Tuning a minibinder against YafY

The starting design was a 71-residue minibinder that sat on its target with two helices and the loop between them. The target was YafY, a predicted DNA-binding transcriptional regulator with HTH and WYL domains. All structures and binding outcomes here were computed, and none was measured.

Target sequence: MLVRFRKSYGSQRTNMSTDRLSEMTQAQRDRLAFVELRLRFVGEIRRQDLVTRFGIQAAAATRDIAQYKELVPGNMEYDTKGKVYVRSSWFRPLFDFPAERVLTWVSQGYGDGEPIRWKGIVAHEGTSLPGKVDLEILSVLTRAIHQGSAVEVSYRALSSGLTRREIVPFALADSGLRWHVRAYDRRSREFRDFVLGRLDDARIVAGSVGDDESPSQDIQWNRITELELVPHPANVQHPDTIEAEYGMDRGVLKVRARAALAGYLLRRWNVDCTENHSLKGGEYRLWLRNRQALYGVTNLVLAPGYGESSREW

Starting binder: SSDEELSLMKNVLWQILYKRLRKFKGVNGPEDGKRIRRIKKLMMQINRSNDREEVEQAYAEAKRLLREIEQ

This is the structural model for those sequences.
Amino acid sequence: MLVRFRKSYGSQRTNMSTDRLSEMTQAQRDRLAFVELRLRFVGEIRRQDLVTRFGIQAAAATRDIAQYKELVPGNMEYDTKGKVYVRSSWFRPLFDFPAERVLTWVSQGYGDGEPIRWKGIVAHEGTSLPGKVDLEILSVLTRAIHQGSAVEVSYRALSSGLTRREIVPFALADSGLRWHVRAYDRRSREFRDFVLGRLDDARIVAGSVGDDESPSQDIQWNRITELELVPHPANVQHPDTIEAEYGMDRGVLKVRARAALAGYLLRRWNVDCTENHSLKGGEYRLWLRNRQALYGVTNLVLAPGYGESSREW
Amino acid sequence: SSDEELSLMKNVLWQILYKRLRKFKGVNGPEDGKRIRRIKKLMMQINRSNDREEVEQAYAEAKRLLREIEQ
């Protein structure tokens, strides 16, 4: 359930809270937005987080946290044992962050100020695929990753439909097509990707995570493939154009990719992965000349032409 | 080149180990669990190494550990 201005209690952010926000400086609102982002998606905040991020004095950070508490009393509790403010079970967001901005922040550290809509400096139009990312699901996953916890979740698989399972998430991955969470799946007893938009009804579960569920045990994630991409020998009439476009060194573009993500990359860039560069079409402007780099990689269903032979393996 | 030959060897050996290892999903006893975790570390060493002798030694040890589990 997303809690926004449109729910039956969507005005639970009071007019008083909105009025007080409008009376603050932009710098104050940015610091409060950061407090909320940490609470919601990391699960905790310390005064030092504000001091480090904004270069303010500890007394100012104390005031910022106190101001946040006054605006939304019940979003956080102080854990005296951990000496940290933690997200409460009654958390209700004060700021309306777009999902794309949250994903940028959790993955790259940008965009942690008040979510204000800004006009771009130049005309721009994007072709990003529409995708639903539920911020409540994302919040559970990011907090679980941060604290090293398992999550119980419903997953709507394309092949098997709706199932309930426990996963141990450890990373987010952007395939260029959609966002995934990489996790150990307790149901299938293997590491795999889960599409964020197909997850539902998530909650952190208590209990320890086993040694075999650790990210260090995910050999597809930890293996680096070294892909060698060249201008397509058959489909490209002027290979020097492709070489210039990609800044190739001696006609080769060398790409390092995690084995778990190689198939997404090869599909996104339309790389011909056949042994004899046999895919036809102008979209195949690159050929993978070192197919052996994909030996033992499991996520290759998207790699163009990798299994073009009808023989099994 | 020797770099290309090492790269091919590393990928082939890694694949061989992976095919044998994947049979042991959901680790059983604590001793086999330790062996599996060690094999995975050796596979990462094979992937990361640029030294042929180091690759061959890691492969030999991983193979030995696999035989102990496959008993």

Below, three-digit residue numbers belong to the target and lower ones to the binder. On the binder's first helix, Leu8, Asn11, Val12 and Gln15 lay along the target's Gln292, Tyr295 and Gly296, while Trp14 and Tyr18 reached Ile219. Lys40, Met43 and Met44 on the second helix also gathered around Ile219, and Lys25 in the loop formed a salt bridge with Glu190. Each design was compared with the baseline, meaning the best one up to that point.

The first design combined Asn11 to His and Val27 to Tyr. Asn11 had hydrogen-bonded to the target's Arg223 and the backbone of Gln292, and Val27 had rested on Asp212. The pair yielded a binder predicted to grip far less firmly than the baseline. His11 lay against Gln292, Ala293 and Tyr295 without either hydrogen bond, Tyr27 found no lasting partner, and Leu8 lost Gln292. The missing hydrogen bonds were a plausible cause, though either mutation could have contributed.

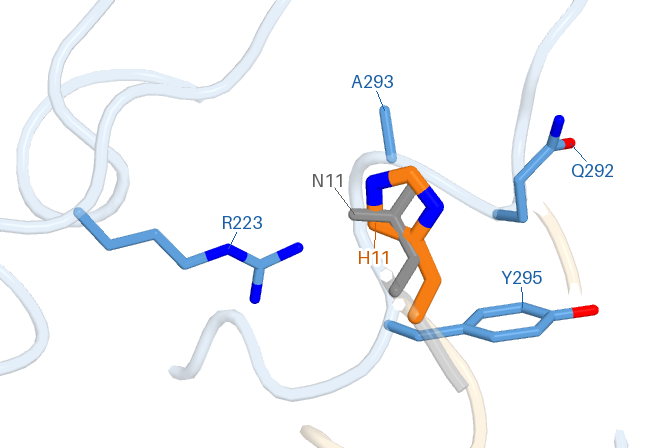
Asn11 to His beside Arg223, Gln292, Ala293 and Tyr295, with the old side chain gray, the new one orange and target residues blue. Here and below, any dashes link polar atoms that lie close in one sampled model; the text counts only contacts that most of the models share.

Next came Tyr18 to Asn with Met44 to Leu. Tyr18 had touched Ile219 and Thr298, and Met44 had touched Ile219 and Asn222. This variant's predicted binding was judged much worse, and it could not be placed reliably on the target. Replacing a broad ring with a small polar amide may have left Ile219 poorly covered.

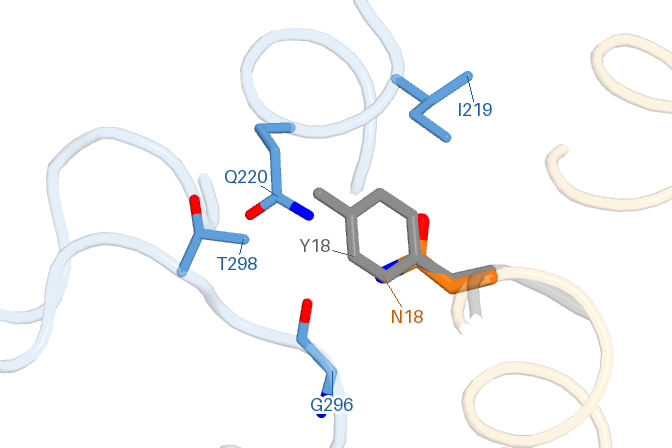
Tyr18 to Asn, laid onto the earlier design's pose, near target Ile219 and Thr298.

Met44 to Leu was then paired with Asn28 to Asp, at a loop position that had made no consistent contact. The expected effect on affinity was beneficial, and both mutations entered the baseline. Leu44 kept Asn222 but left Ile219, while Asp28 just grazed Arg189. A negative charge near that arginine may have helped, although the two effects were not separated. The result also pointed to Asn18 as the likelier problem in the previous design.

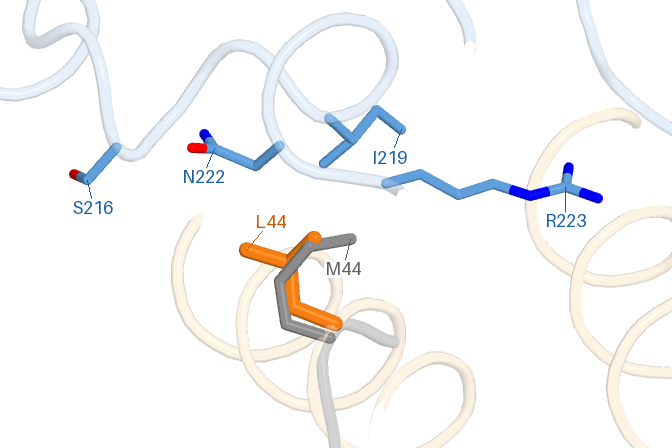
Met44 to Leu among target Ser216, Ile219, Asn222 and Arg223.

Tyr18 to Leu with Leu44 to Pro replaced the ring on Ile219 and Thr298 and the side chain on Asn222. The prediction was that this greatly weakened binding. No dependable bound arrangement emerged. Proline lacks the backbone amide hydrogen a helix uses and probably disturbed the second helix, so the cost of Leu18 alone remained unknown.

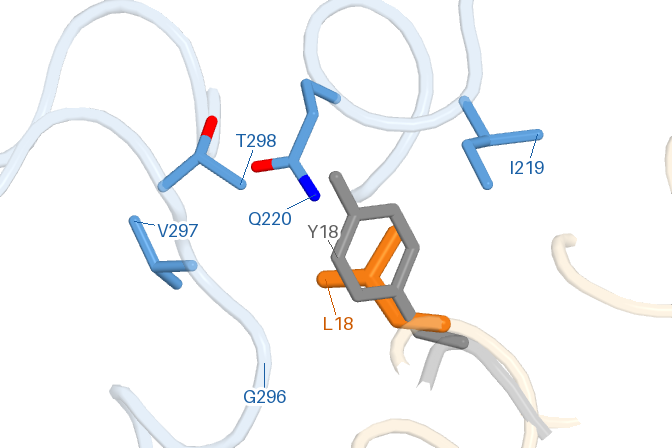
Tyr18 to Leu, laid onto the earlier design's pose, near target Ile219, Gly296 and Thr298.

Ser7 to Ala was tried with Arg37 to Gln. Ser7 had hydrogen-bonded to Gln292, and Arg37 had lain against Asp211 and Gln217. The binder bearing both was modelled to engage much less tightly than the baseline, and its position on the target was uncertain. It had lost a hydroxyl and a positive charge near the acidic Asp211 and Asp212, either of which might have mattered.

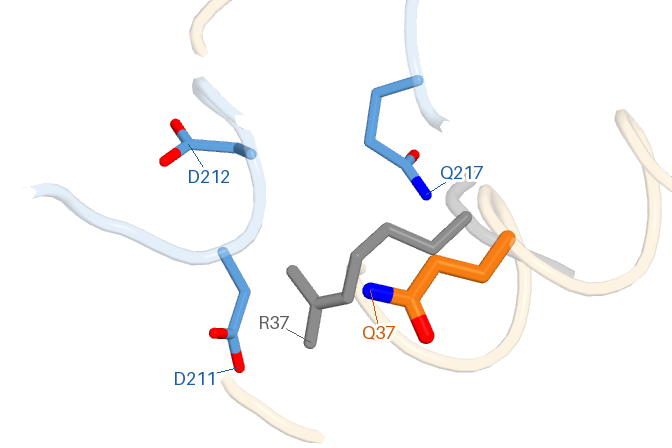
Arg37 to Gln beside target Asp211, Asp212 and Gln217.

Gly26 to Leu changed a loop residue that had only brushed Arg189. It gave a binder with a far weaker predicted grip. Leu26 made no persistent contact with the target, but losing so faint a touch hardly explained the size of the drop. The branched side chain may have suited this loop poorly.

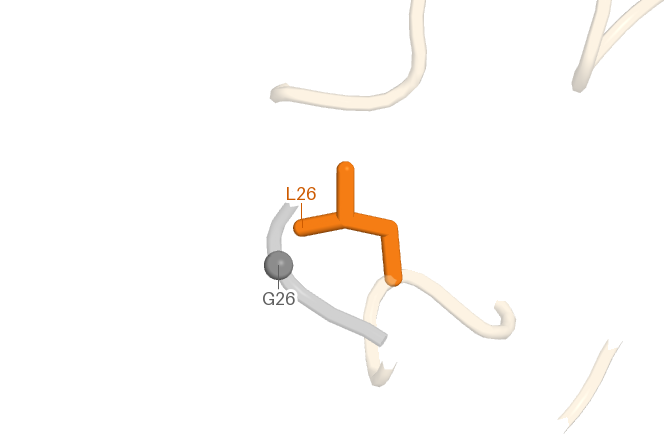
Gly26 to Leu, with the old binder laid onto the new pose and no target residue close enough to draw.

Val12 to Met lengthened a side chain that sat against Tyr295. Its computed binding was judged about equivalent, so Val12 stayed. Methionine met the same ring and nothing more, which suggested that a small nonpolar group already did the job.

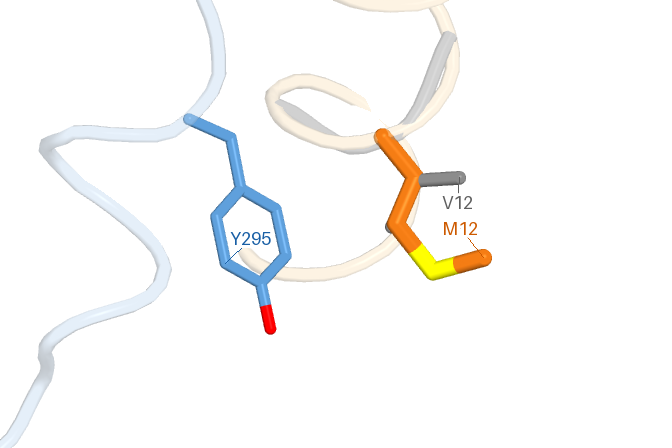
Val12 to Met next to target Tyr295.

Ser7 to Tyr put a large aromatic in place of the serine bonded to Gln292. Essentially no effect on affinity was expected, and the baseline kept Ser7. Tyr7 leaned on Gln292 and Ala293 and hydrogen-bonded to the backbone of Glu226, apparently an even trade for the original bond.

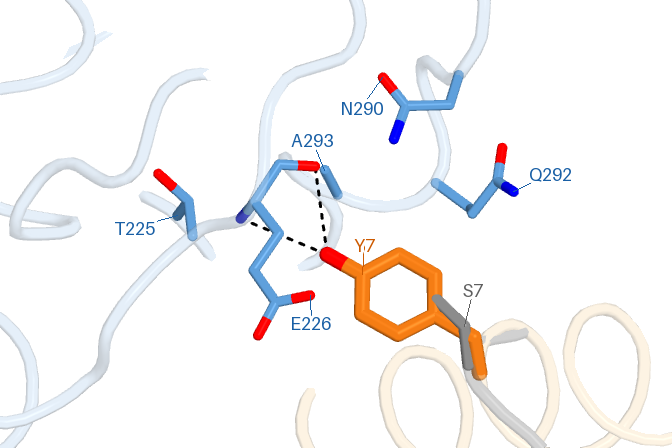
Ser7 to Tyr near target Glu226, Gln292 and Ala293.

Another design joined Arg37 to His with Asn47 to Glu. Arg37 had contacted Asp211 and Gln217, while Asn47 had rested on Arg223 and hydrogen-bonded to the backbone of Ile224. The pair was predicted to weaken binding. His37 kept both neighbors and added a hydrogen bond to Gln217, and Glu47 stayed on Arg223 but lost Ile224. That lost backbone bond, or the reduced positive charge at position 37, probably outweighed the gain.

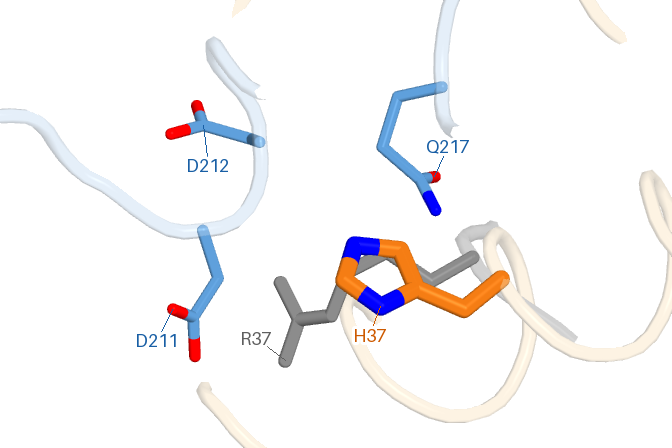
Arg37 to His beside target Asp211, Asp212 and Gln217.

Gly33 to Arg added a side chain where the second helix had made no stable contact. This binder was modelled to engage more tightly and became the baseline. Arg33 formed a salt bridge with Asp212. As the only mutation it earned the credit, most likely through charge pairing, and perhaps also because arginine favors a helix more than glycine does.

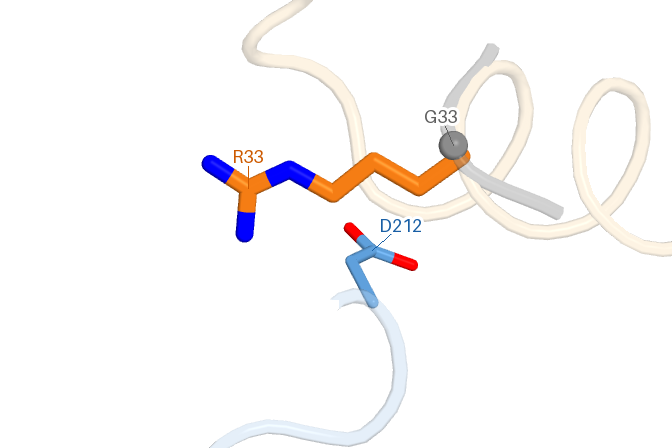
Gly33 to Arg next to target Asp212.

Ser7 to Thr and Arg33 to Tyr followed. By then Ser7 only skimmed Gln292, while Arg33 held its bridge to Asp212. The result was a binder predicted to grip less firmly. Thr7 had no regular partner, Tyr33 scarcely reached Asp212, and Arg37 lost its own salt bridge to that aspartate. A neutral ring seemed a poor substitute for charge there, though Thr7 may have shared the blame.

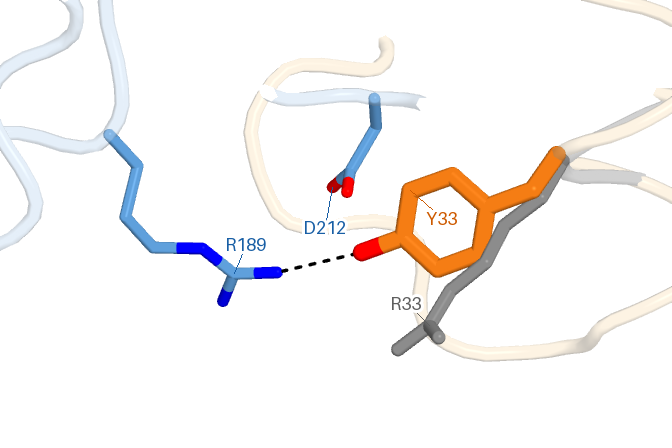
Arg33 to Tyr near target Arg189 and Asp212.

Gln15 to Leu was combined with Gly26 to Tyr. Gln15 had lain on Tyr295 and Gly296, and Gly26 had lightly touched Arg189. Predicted binding was judged better, and both were carried forward. Leu15 retained Tyr295, Tyr26 settled against Arg189, and Asp28 gained a salt bridge to the same arginine. Leucine suits an aromatic neighbor, and a tyrosine ring can lie along arginine's flat charged group, so either could have helped. Bulk alone now seemed an unlikely explanation for the Leu26 result.

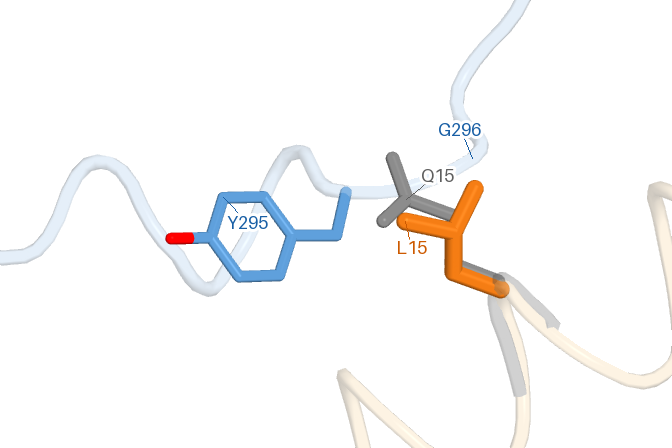
Gln15 to Leu beside target Tyr295 and Gly296.

Arg33 to Leu came with Arg48 to Glu. Arg33 had paired with Asp212, and Arg48 had hydrogen-bonded to the backbone of Asn222. The computed effect on affinity was detrimental. Leu33 made only glancing contact with Asp212, Glu48 held on to nothing, and Asn11 lost a hydrogen bond to Gln292. Neither replacement could supply arginine's positive charge or side-chain hydrogen-bond donors, which plausibly accounted for the decline.

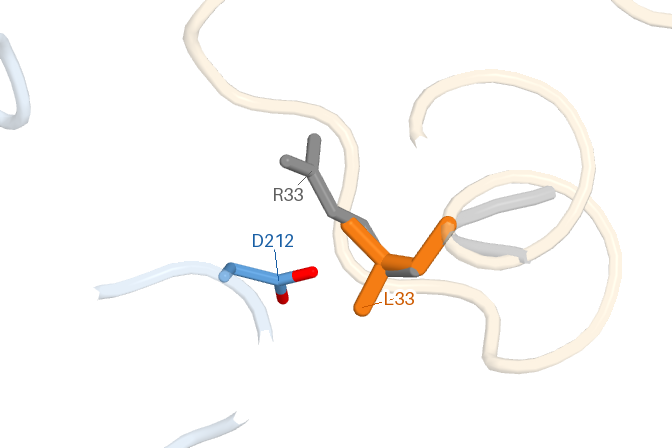
Arg33 to Leu next to target Asp212.

Tyr18 to His put a smaller ring where tyrosine had covered Ile219 and Thr298. Binding was predicted to be roughly unchanged, so Tyr18 remained. His18 rested on Gly296 instead. Together with the asparagine and leucine designs, this hinted that a flat ring mattered more than the Ile219 contact itself, although both of those had carried a second mutation.

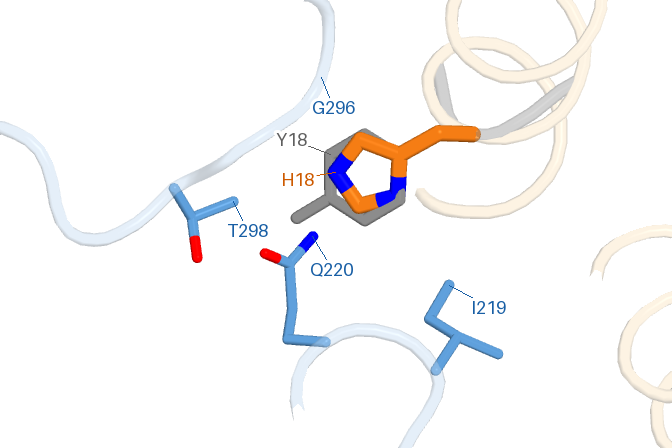
Tyr18 to His among target Ile219, Gln220, Gly296 and Thr298.

The best design overall carried Gln15 to Leu, Gly26 to Tyr, Asn28 to Asp, Gly33 to Arg and Met44 to Leu. It had a confidently modelled interface and was predicted to bind far better than the start.

Final binder: SSDEELSLMKNVLWLILYKRLRKFKYVDGPEDRKRIRRIKKLMLQINRSNDREEVEQAYAEAKRLLREIEQ

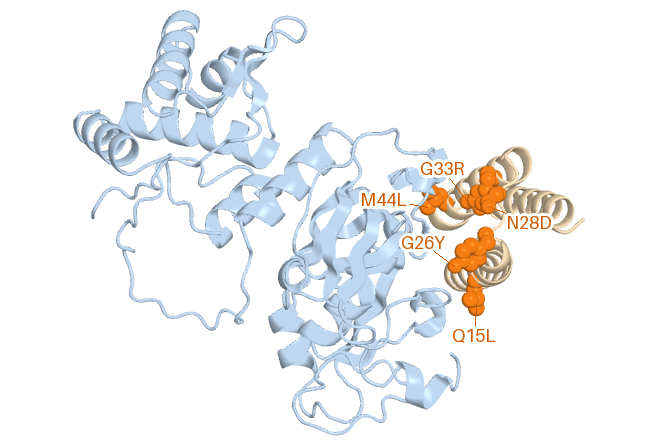
The final complex, with the target pale blue, the binder pale orange and side chains that differ from the start as orange spheres.

For this target, the predictions favored a nonpolar center, with binder Trp14, Met43 and a ring at position 18 near Ile219 and Gly296, and aliphatic side chains at 12 and 15 on Tyr295. Around it they favored keeping the hydrogen bonds of Asn11, Lys40, Asn47 and Arg48, although Trp14, Lys40 and Met43 were never varied. They also favored matched charges, with arginines at 33 and 37 facing Asp212, the untested Lys25 facing Glu190, and Asp28 joining Tyr26 at Arg189. Tyrosine at 7 and methionine at 12 were tolerated without predicted gain. The changes to avoid were leucine at 26 and, on the less certain evidence of paired mutations, proline in the second helix, loss of the ring at 18, and replacement of the interface arginines or hydrogen-bonding asparagines.